The starting design is an antibody Fv, a VH domain paired with a VL domain, and it has no well-defined position on its target, a LysR family transcriptional regulator from Pseudomonadota. All structures and binding outcomes here come from computational prediction, not from measurement.

Target sequence: MTLTELRYIVAVAQERHFGRAARRCFVSQPTLSIAIKKLEEELAVSLFDRSSNDIITTEAGERIVAQARKVLKEAELIRHLANEEQNELEGAFKLGLILRLRHTCCRN

Starting design: VH: QVQLVQSGAEVKKPGASVKVSCKASGYDDDIPDLHWVRQAPGQRPEWMGWIDLTLFKDKYSQKFQDRVNLTRDTSASTVFMELINLRFEDTAIYYCIRDKDDFPWGQGTLVTVSS VL: EIVLTQSPLSLPVTLGQPASISCRSSQDLVDDDGDIYLNWFQQRPGQSPRRLIYKASERASGVPDRFSGSGSGTDFTLRISRVEAEDIGVYYCMQDLSYPLTFGQGTRLEIK

The two are predicted to dock like this:
């Protein structure tokens, strides 16, 4: 199970259409469909009912998609914390360079 | 009704950077998903990238990926496009766009790069 | 990336006359479900573009019925049945089948 697969099922649940979801995820529709089928097999549940033109999220699918949104949000928090650490380190480094006059950060 | 309101025109020197804001209103949800496009004078629009605040995913055009950064302020429903190391050919109108609700475009932000 | 080629690039017309703009794609714009990912935009002088047509032939909300789109595969046409003064501007086709999103060169519509 990957964050990419979780993005795919969230996108399908929102778009209710595999093609639009694939476009939103920057992949081909077959790539997205195969990945979702593999995830459904891994979880041993059907997330989507594919019996009509409109895709319907199953009852189990609704709960799993809701959890997937939470996982994606927590994963984004990790990236956010890393960026905050990077910005603090860069600020201190730039100030140190100015005080020691060895490297200039002046770029146009 | 969805509205996209962008920050005002900017004049910059070569080598500088610019940060354009786009605020979405009329949404019941907290976070928009937005594309960024620019249009140089007399030219066709050119796609720069996209940010999705639900999937927490972004995508950049290969042409711009080294110079453009898309960020967000979720508390204000605002997305930012930053373009660094500006050149004269970056003079253009920059638009934010949503690809839903009849594909609304922001009003555009003119960025002029001159010495 | 998908290349869109418009013709003509300049289109002078007489008020009340029909106008027709062509767009040719470097590849099919149809997904596995049969949806066509071609759009037409109008950009009036000094304004942001406005979508006129999506899915090659569907009028966007609020677009007058004198605008129509047709085509399939790689060849698409925007038609204006009776050109009015407010129709002056530049018209772009755009594909959203794959990224990057790409636009045609534009067709400048002018009144003779």
């Amino acid at each position: 199970m990957t964050l990419t697969e979780l993005r795919y099922i969230v996108a399908v649940a929102q778009e209710r259409h595999f093609g639009r979801a694939a476009r939103r995820c920057f992949v081909s529709q077959p790539t997205l469909s195969i990945a979702i089928k593999k995830l459904e097999e891994e979880l041993a549940v059907s997330l989507f009912d594919r019996s009509s033109n409109d895709i319907i999220t199953t009852e189990a699918g609704e709960r799993i998609v809701a959890q997937a949104r939470k996982v994606l949000k927590e994963a984004e928090l990790i990236r956010h914390l890393a960026n905050e650490e990077q910005n603090e380190l860069e600020g201190a480094f730039k100030l140190g360079l100015i005080l020691r006059l060895r490297h200039t950060c002046c770029r146009n | 009704q969805v509205q996209l309101v962008q920050s005002g025109a900017e004049v910059k020197k070569p080598g500088a950077s610019v940060k354009v804001s786009c605020k979405a209103s009329g949404y019941d949800d907290d976070i928009p998903d937005l594309h960024w496009v620019r249009q140089a004078p007399g030219q066709r629009p050119e796609w720069m990238g996209w940010i999705d605040l639900t999937l927490f995913k972004d995508k950049y055009s290969q042409k711009f990926q080294d110079r453009v950064n898309l960020t967000r302020d979720t508390s204000a429903s605002t997305v930012f496009m930053e373009l660094i190391n500006l050149r004269f050919e970056d003079t253009a109108i920059y638009y934010c766009i949503r690809d839903k609700d009849d594909f609304p475009w922001g009003q555009g932000t003119l960025v002029t790069v001159s010495s | 990336e998908i290349v869109l080629t418009q013709s003509p690039l300049s289109l002078p017309v007489t008020l009340g006359q029909p106008a027709s703009i062509s767009c040719r794609s470097s590849q099919d714009l149809v997904d596995d479900d049969g949806d066509i990912y071609l759009n037409w935009f109008q950009q009036r002088p000094g304004q942001s573009p406005r979508r006129l047509i999506y899915k090659a032939s569907e009028r966007a909300s609020g677009v007058p019925d004198r605008f129509s789109g047709s085509g399939s595969g790689t060849d698409f046409t925007l038609r204006i049945s009776r050109v009015e003064a407010e129709d002056i501007g530049v018209y772009y086709c755009m594909q959203d089948l794959s990224y990057p999103l790409t636009f045609g060169q534009g067709t400048r519509l002018e009144i003779k």

Numbering is sequential along each chain. Binder residues are marked VH or VL, and unmarked residues belong to the target. Each variant is built from and compared with the working design, the best so far.

Problem: VH T54, in CDR-H2, has no reliable contacts in the unsettled starting complex. How does VH T54I alter the predicted interaction?

Solution: The interaction is enhanced, and this becomes the working design. The isoleucine packs against the target's helical R69. A larger nonpolar side chain probably gains a foothold on the hydrocarbon stem of that arginine.

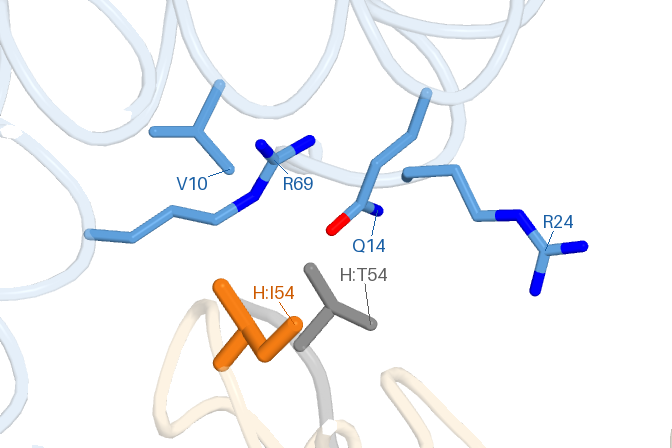
VH T54I is shown near target V10, Q14, R24 and R69, with the old side chain gray, the new one orange and the target's residues blue. Here and below, any dashes link polar atoms that lie close in one sampled model; the text counts only contacts that most of the models share.

Problem: VL Y37 in CDR-L1 grazes R20, and VL L97 in CDR-L3 grazes R23. Do VL Y37W and VL L97Y improve or worsen predicted binding?

Solution: Neither; the pair looks neutral and is set aside. The binder shifts and the tryptophan packs on H17 and R20, while the tyrosine only brushes R23. The added packing brings no evident benefit.

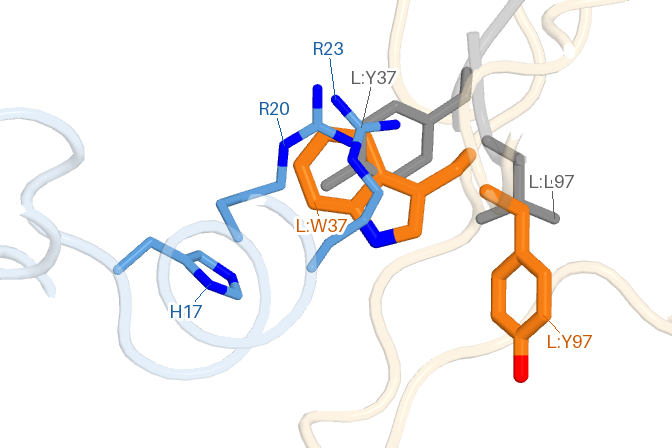
VL Y37W and VL L97Y are shown with target H17, R20 and R23.

Problem: VH D30 in CDR-H1 makes no steady contact, while VH D99 in CDR-H3 forms a salt bridge with R24. Is a variant with VH D30A and VH D99K worth pursuing?

Solution: No, it is predicted to bind worse, and it loses its defined pose. A lysine facing R24 may turn attraction into repulsion, though the alanine could also contribute.

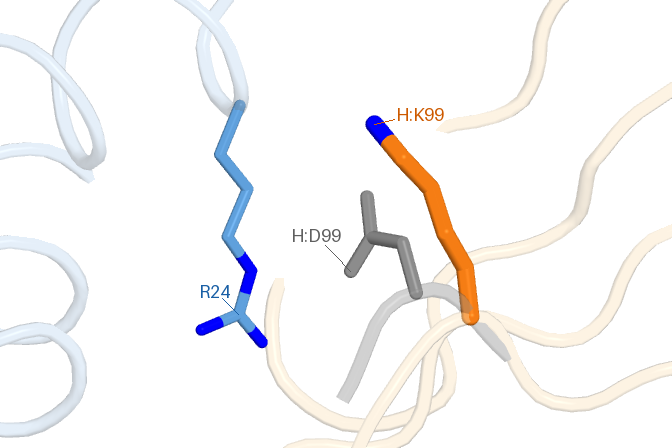
VH D99K is shown with target R24.

Problem: VH D52 in CDR-H2 lightly touches Q14, and VH D99 pairs with R24. Do VH D52V and VH D99G weaken predicted binding?

Solution: Yes, severely, and no clear pose remains. Removing both acids may leave too little attraction for this arginine-rich surface, and glycine may loosen CDR-H3. Neither change can be blamed alone.

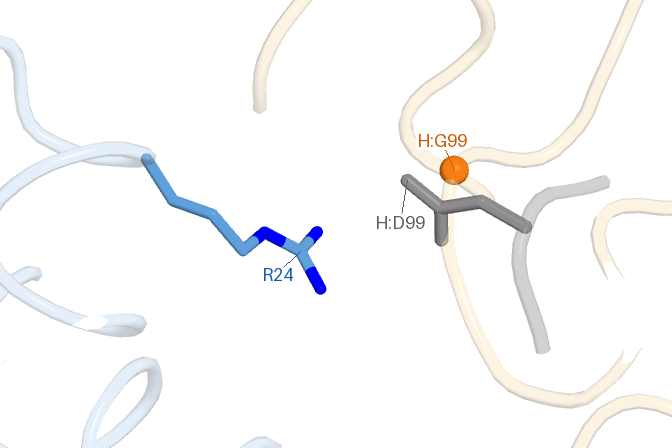
VH D99G is shown with target R24.

Problem: VL D33 in CDR-L1 hydrogen-bonds to H17. VL Y99 in CDR-L3 hydrogen-bonds to R24 and packs on F26. What do VL D33E and VL Y99D do to the modelled interaction?

Solution: They leave it essentially unaltered and are not kept. In a shifted pose, the glutamate bonds to H17 and Q29, and the aspartate forms a salt bridge with R24. However, VH D33 loses its own bridge to R24 and VH L55 its backbone bond to R7, so gains and losses may cancel.

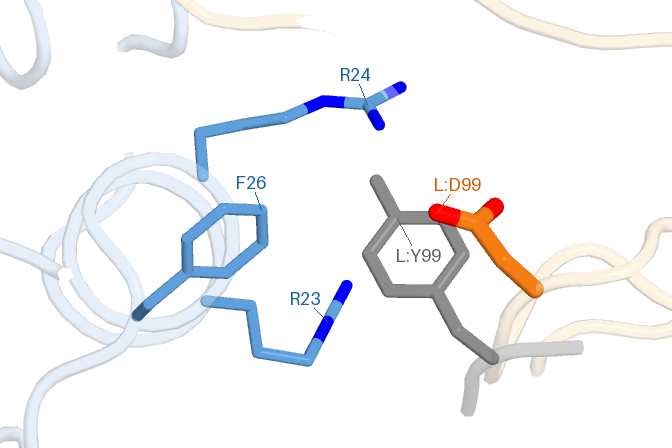
VL Y99D is shown with target R23, R24 and F26.

Problem: VH P32 in CDR-H1 packs on Q14, and VL D35 in CDR-L1 just reaches H17. Are VH P32Y and VL D35H expected to improve or worsen binding?

Solution: They worsen it in the prediction, leaving the binder without a settled position. Replacing a compact, rigid proline with tyrosine could reshape the loop or crowd Q14, but the histidine's share is unknown.

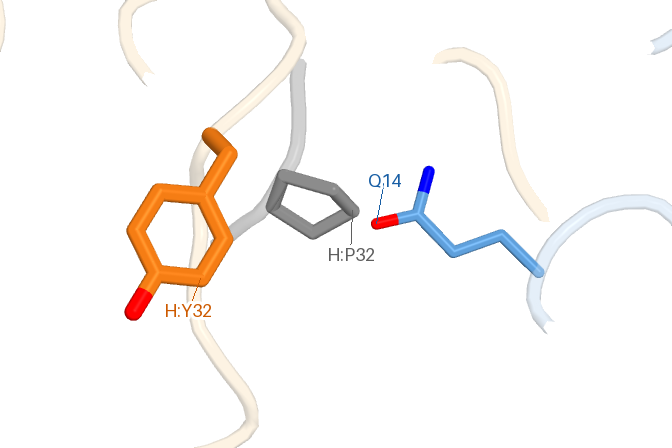
VH P32Y is shown near target Q14, with the variant laid onto the earlier design's pose.

Problem: VH K57 in CDR-H2 rests against F26, a target loop residue. Is VH K57V worth pursuing?

Solution: Not for binding, which is predicted to stay about the same. Valine still packs on F26, and a shift brings VL K55 near the like-charged R20. Trading the lysine for a short nonpolar group seems to offer little.

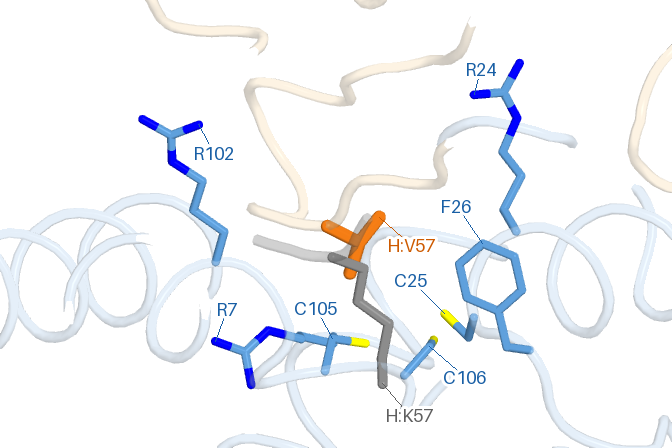
VH K57V is shown with nearby target residues, including R7, R24, C25 and F26.

Problem: VH F56 in CDR-H2 lies against the helix bearing L72, K73 and E76, while VL D35 skims H17. Do VH F56Y and VL D35R weaken computed binding?

Solution: No, they strengthen it, and both enter the working design. The tyrosine keeps the same partners. The arginine packs on H17 and R20 despite sharing R20's charge. As the pose shifts, VL D96 gains a salt bridge with R20 and the VL L97 backbone bonds to R23. This reseating of VL may explain the gain.

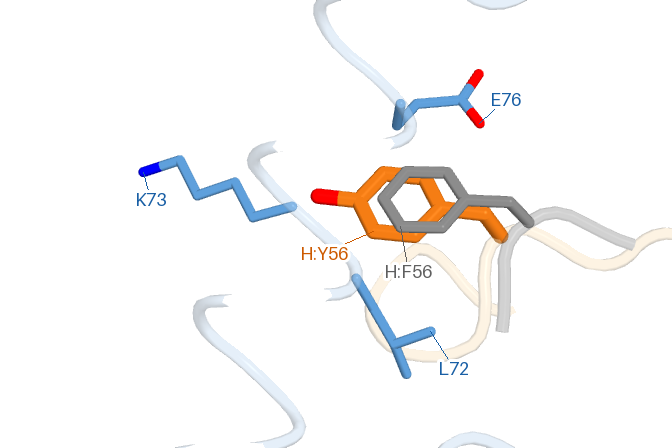
VH F56Y is shown with target L72, K73 and E76.

Problem: VH D33 in CDR-H1 forms a salt bridge with R24 while sitting near the acidic E15. How does VH D33E alter the predicted interaction?

Solution: The interaction is diminished, so the aspartate stays. Glutamate keeps the same neighbors, but the binder moves. VH D52 trades its bond to Q14 for a bridge to R24, while VH D99 loses its bridge to R24 and VH K100 its bridge to E15. One extra methylene apparently upsets a closely fitted charge network.

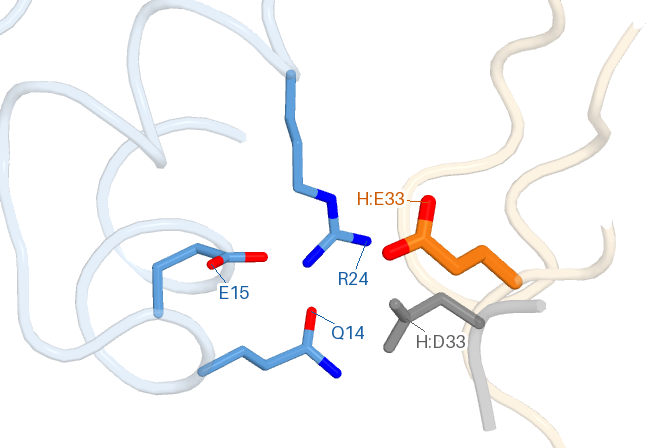
VH D33E is shown with target Q14, E15 and R24.

Problem: VH K59 in CDR-H2 packs on F26, and VL D31 in CDR-L1 lightly touches H17, G19 and R23. Do VH K59D and VL D31G improve or worsen modelled binding?

Solution: They worsen it greatly, and no reliable pose emerges. Aspartate lacks the long stem that lysine lays against F26, while glycine removes an acid near R23 and may slacken its loop. Either could matter.

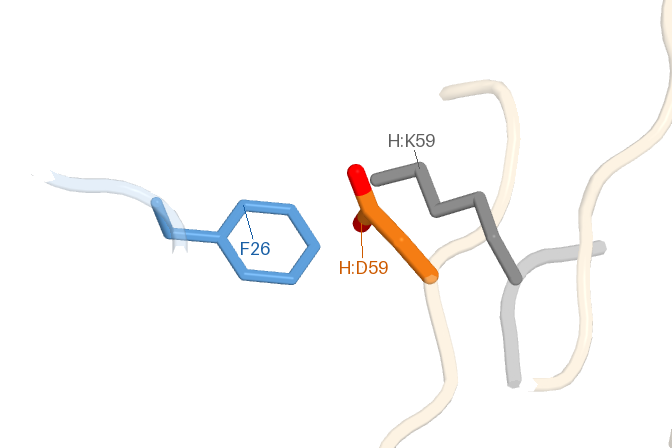
VH K59D is shown with target F26.

Problem: VL R35 packs on H17 and R20. VL Y37 now packs on R20 and R23 and hydrogen-bonds to R23. Is a variant with VL R35Y and VL Y37H worth pursuing?

Solution: No, it is predicted to bind far worse and has no dependable placement. Both changes disturb the CDR-L1 contact with R20, and the shorter histidine may not reach R23 as tyrosine does.

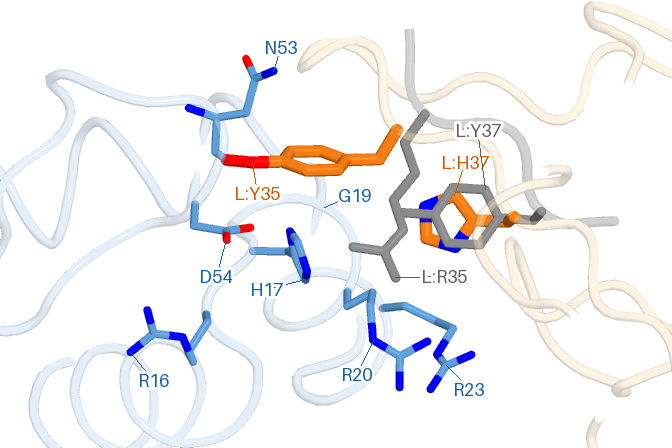
VL R35Y and VL Y37H are shown with nearby target residues, including H17, R20 and R23.

Problem: VH K57 still leans on F26. Does VH K57L weaken predicted binding?

Solution: No, it strengthens it, and the leucine is carried forward. With a shift in pose, it packs on R7 and C25 as well as F26. Valine also removed the charge without helping, so leucine's longer nonpolar reach is the likely advantage.

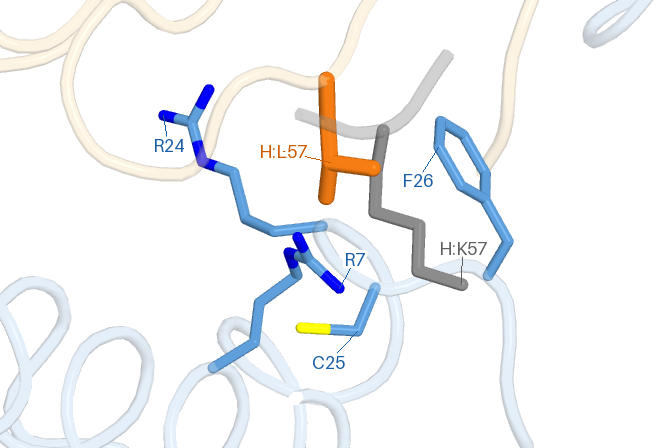
VH K57L is shown with target R7, R24, C25 and F26.

Problem: VL E58 in CDR-L2 has no lasting target contact, while VL Y99 now bonds to R23 and packs on F26. How do VL E58N and VL Y99I alter the computed interaction?

Solution: The interaction is enhanced, and the working design takes both. The asparagine stays clear of the target and the isoleucine only brushes R24. VL D31 gains a salt bridge with R23 and VH I54 packs on Q14, while VL R35 loses its packing and VL D33 a bond to Q29. The benefit may be indirect, and cannot be assigned to one change.

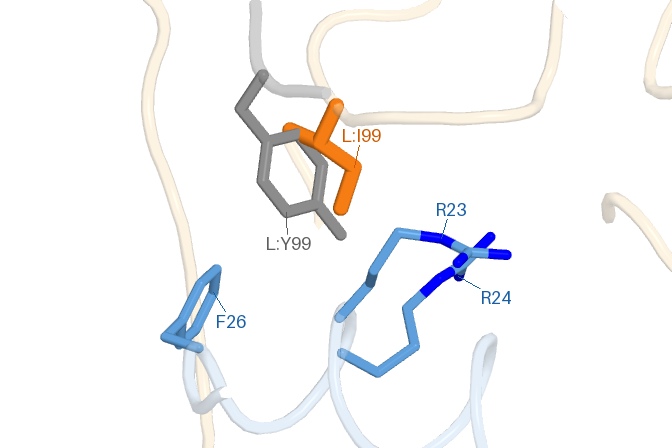
VL Y99I is shown with target R23, R24 and F26.

Problem: VH Y56 packs on L72, K73 and E76. Does the reversion VH Y56F improve or worsen predicted binding?

Solution: Neither; it looks neutral, and tyrosine stays. Phenylalanine covers the same residues, so the hydroxyl seems dispensable. This suggests that VL D35R drove the earlier joint gain, although the design has changed since.

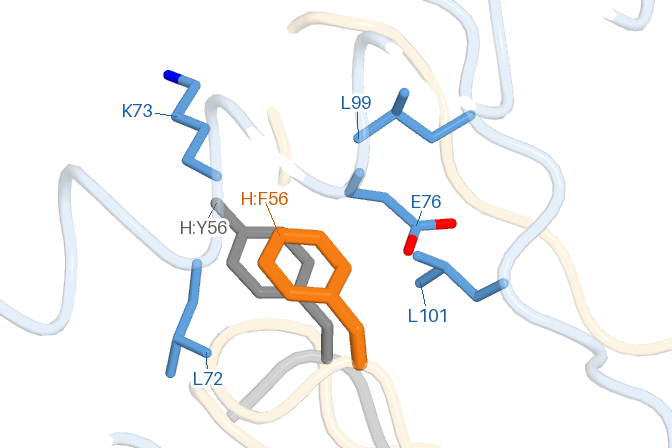
VH Y56F is shown with nearby target residues, including L72, K73 and E76.

Problem: VH D58 in CDR-H2 grazes F26, and VL Y37 hydrogen-bonds to R23. Is a variant with VH D58P and VL Y37H worth pursuing?

Solution: No, predicted binding is far worse, with no clear pose. Both variants containing this histidine fare badly, which casts suspicion on it without isolating it. Proline could also distort CDR-H2.

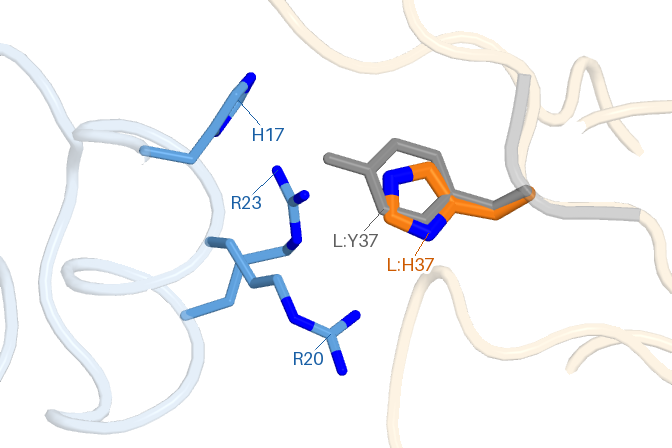
VL Y37H is shown near target H17, R20 and R23, with the variant laid onto the earlier design's pose.

Problem: VH D28 in CDR-H1 makes no steady contact, and VH I54 packs on Q14 and R69. Do VH D28N and VH I54V weaken modelled binding?

Solution: No, it looks unaffected, and the working design stands. The asparagine finds no partner, and valine keeps R69 while letting go of Q14. Nonpolar contact with R69 is probably what counts here.

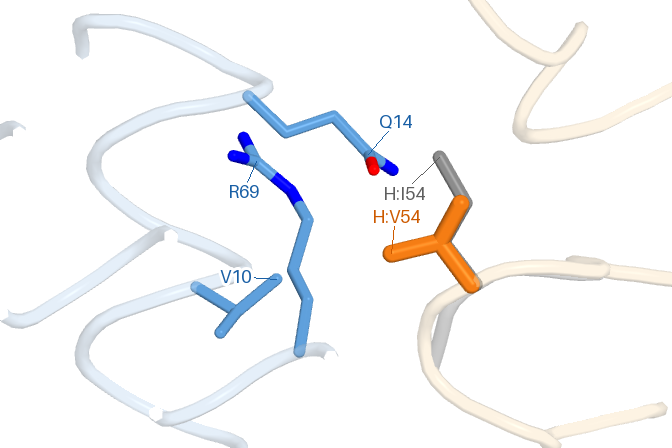
VH I54V is shown with target V10, Q14 and R69.

Problem: VH K59 packs on F26, and VL D33 both packs on and hydrogen-bonds to H17. How do VH K59L and VL D33F alter the predicted interaction?

Solution: It is greatly diminished. Leucine retains F26, and phenylalanine packs on H17, G19 and Q29 but gives up the hydrogen bond. The pose moves, and although VH D52 gains a bridge to R24, VH D33 and VH D99 lose theirs. The bulky ring may displace the binder, though losing the lysine could also hurt.

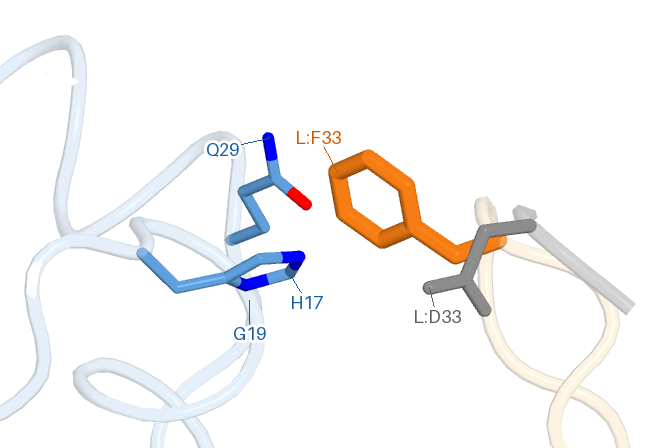
VL D33F is shown with target H17, G19 and Q29, with the old binder laid onto the new pose.

Problem: VH D99 now forms salt bridges with R20 and R24, while VL P100 in CDR-L3 has no steady target contact. Do VH D99A and VL P100L improve or worsen predicted binding?

Solution: They improve it, and both are kept. Neither new residue holds a steady contact. The binder shifts so that VH D52 bridges to R24 and VH L55 packs against it, while VH K100 loses its bridge to E15. The loops may settle more favorably, though which change is responsible is unclear. The earlier setbacks at VH 99 therefore need not reflect the missing acid alone.

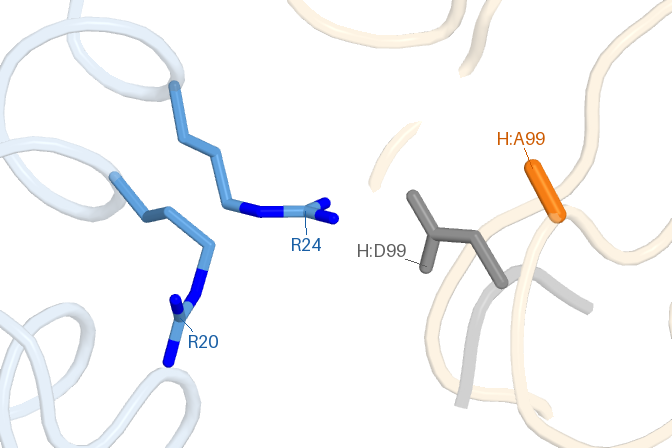
VH D99A is shown with target R20 and R24.

This last working design is the best overall, predicted to bind far better than the start and with a confidently modelled interface. It carries VH T54I, VH F56Y, VH K57L and VH D99A, along with VL D35R, VL E58N, VL Y99I and VL P100L.

Final design: VH: QVQLVQSGAEVKKPGASVKVSCKASGYDDDIPDLHWVRQAPGQRPEWMGWIDLILYLDKYSQKFQDRVNLTRDTSASTVFMELINLRFEDTAIYYCIRAKDDFPWGQGTLVTVSS VL: EIVLTQSPLSLPVTLGQPASISCRSSQDLVDDDGRIYLNWFQQRPGQSPRRLIYKASNRASGVPDRFSGSGSGTDFTLRISRVEAEDIGVYYCMQDLSILLTFGQGTRLEIK

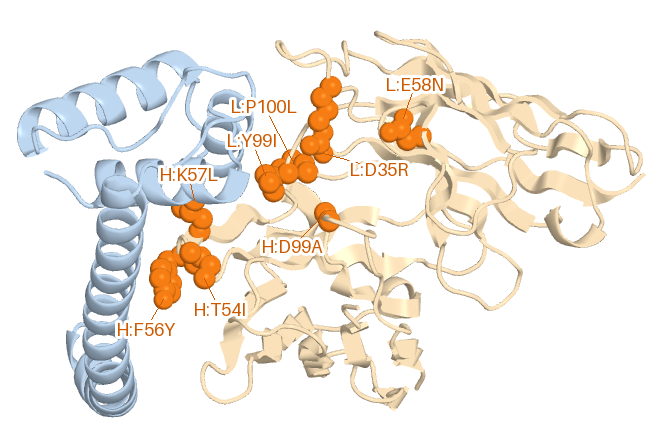
The whole final complex is shown with the target pale blue, the binder pale orange and the side chains that differ from the start as orange spheres.

The predictions favor a largely nonpolar CDR-H2 spread across the target's helices and F26 loop. That means isoleucine or valine at VH 54 against R69, tyrosine or phenylalanine at VH 56 against L72, K73 and E76, and leucine at VH 57 reaching R7 and C25. VH L55 packs on R7, V10, A11 and R24, while VH W50, VH K59 and VL I99 cover F26.

Around that packing, they favor well-placed polar groups: VH D33 and VH D52 for R24, VL D31 for R23, VL D32 and VL D33 for H17, and VL Y37 for R20 and R23. Placement seems to matter more than total charge, since the best design does without VH D99 and tolerates VL R35 beside R20.

The predictions disfavor lengthening VH D33. On the less certain evidence of paired changes, they also argue against histidine at VL 37, lysine or glycine at VH 99, bulky rings at VH 32 or VL 33, and replacing VH K59.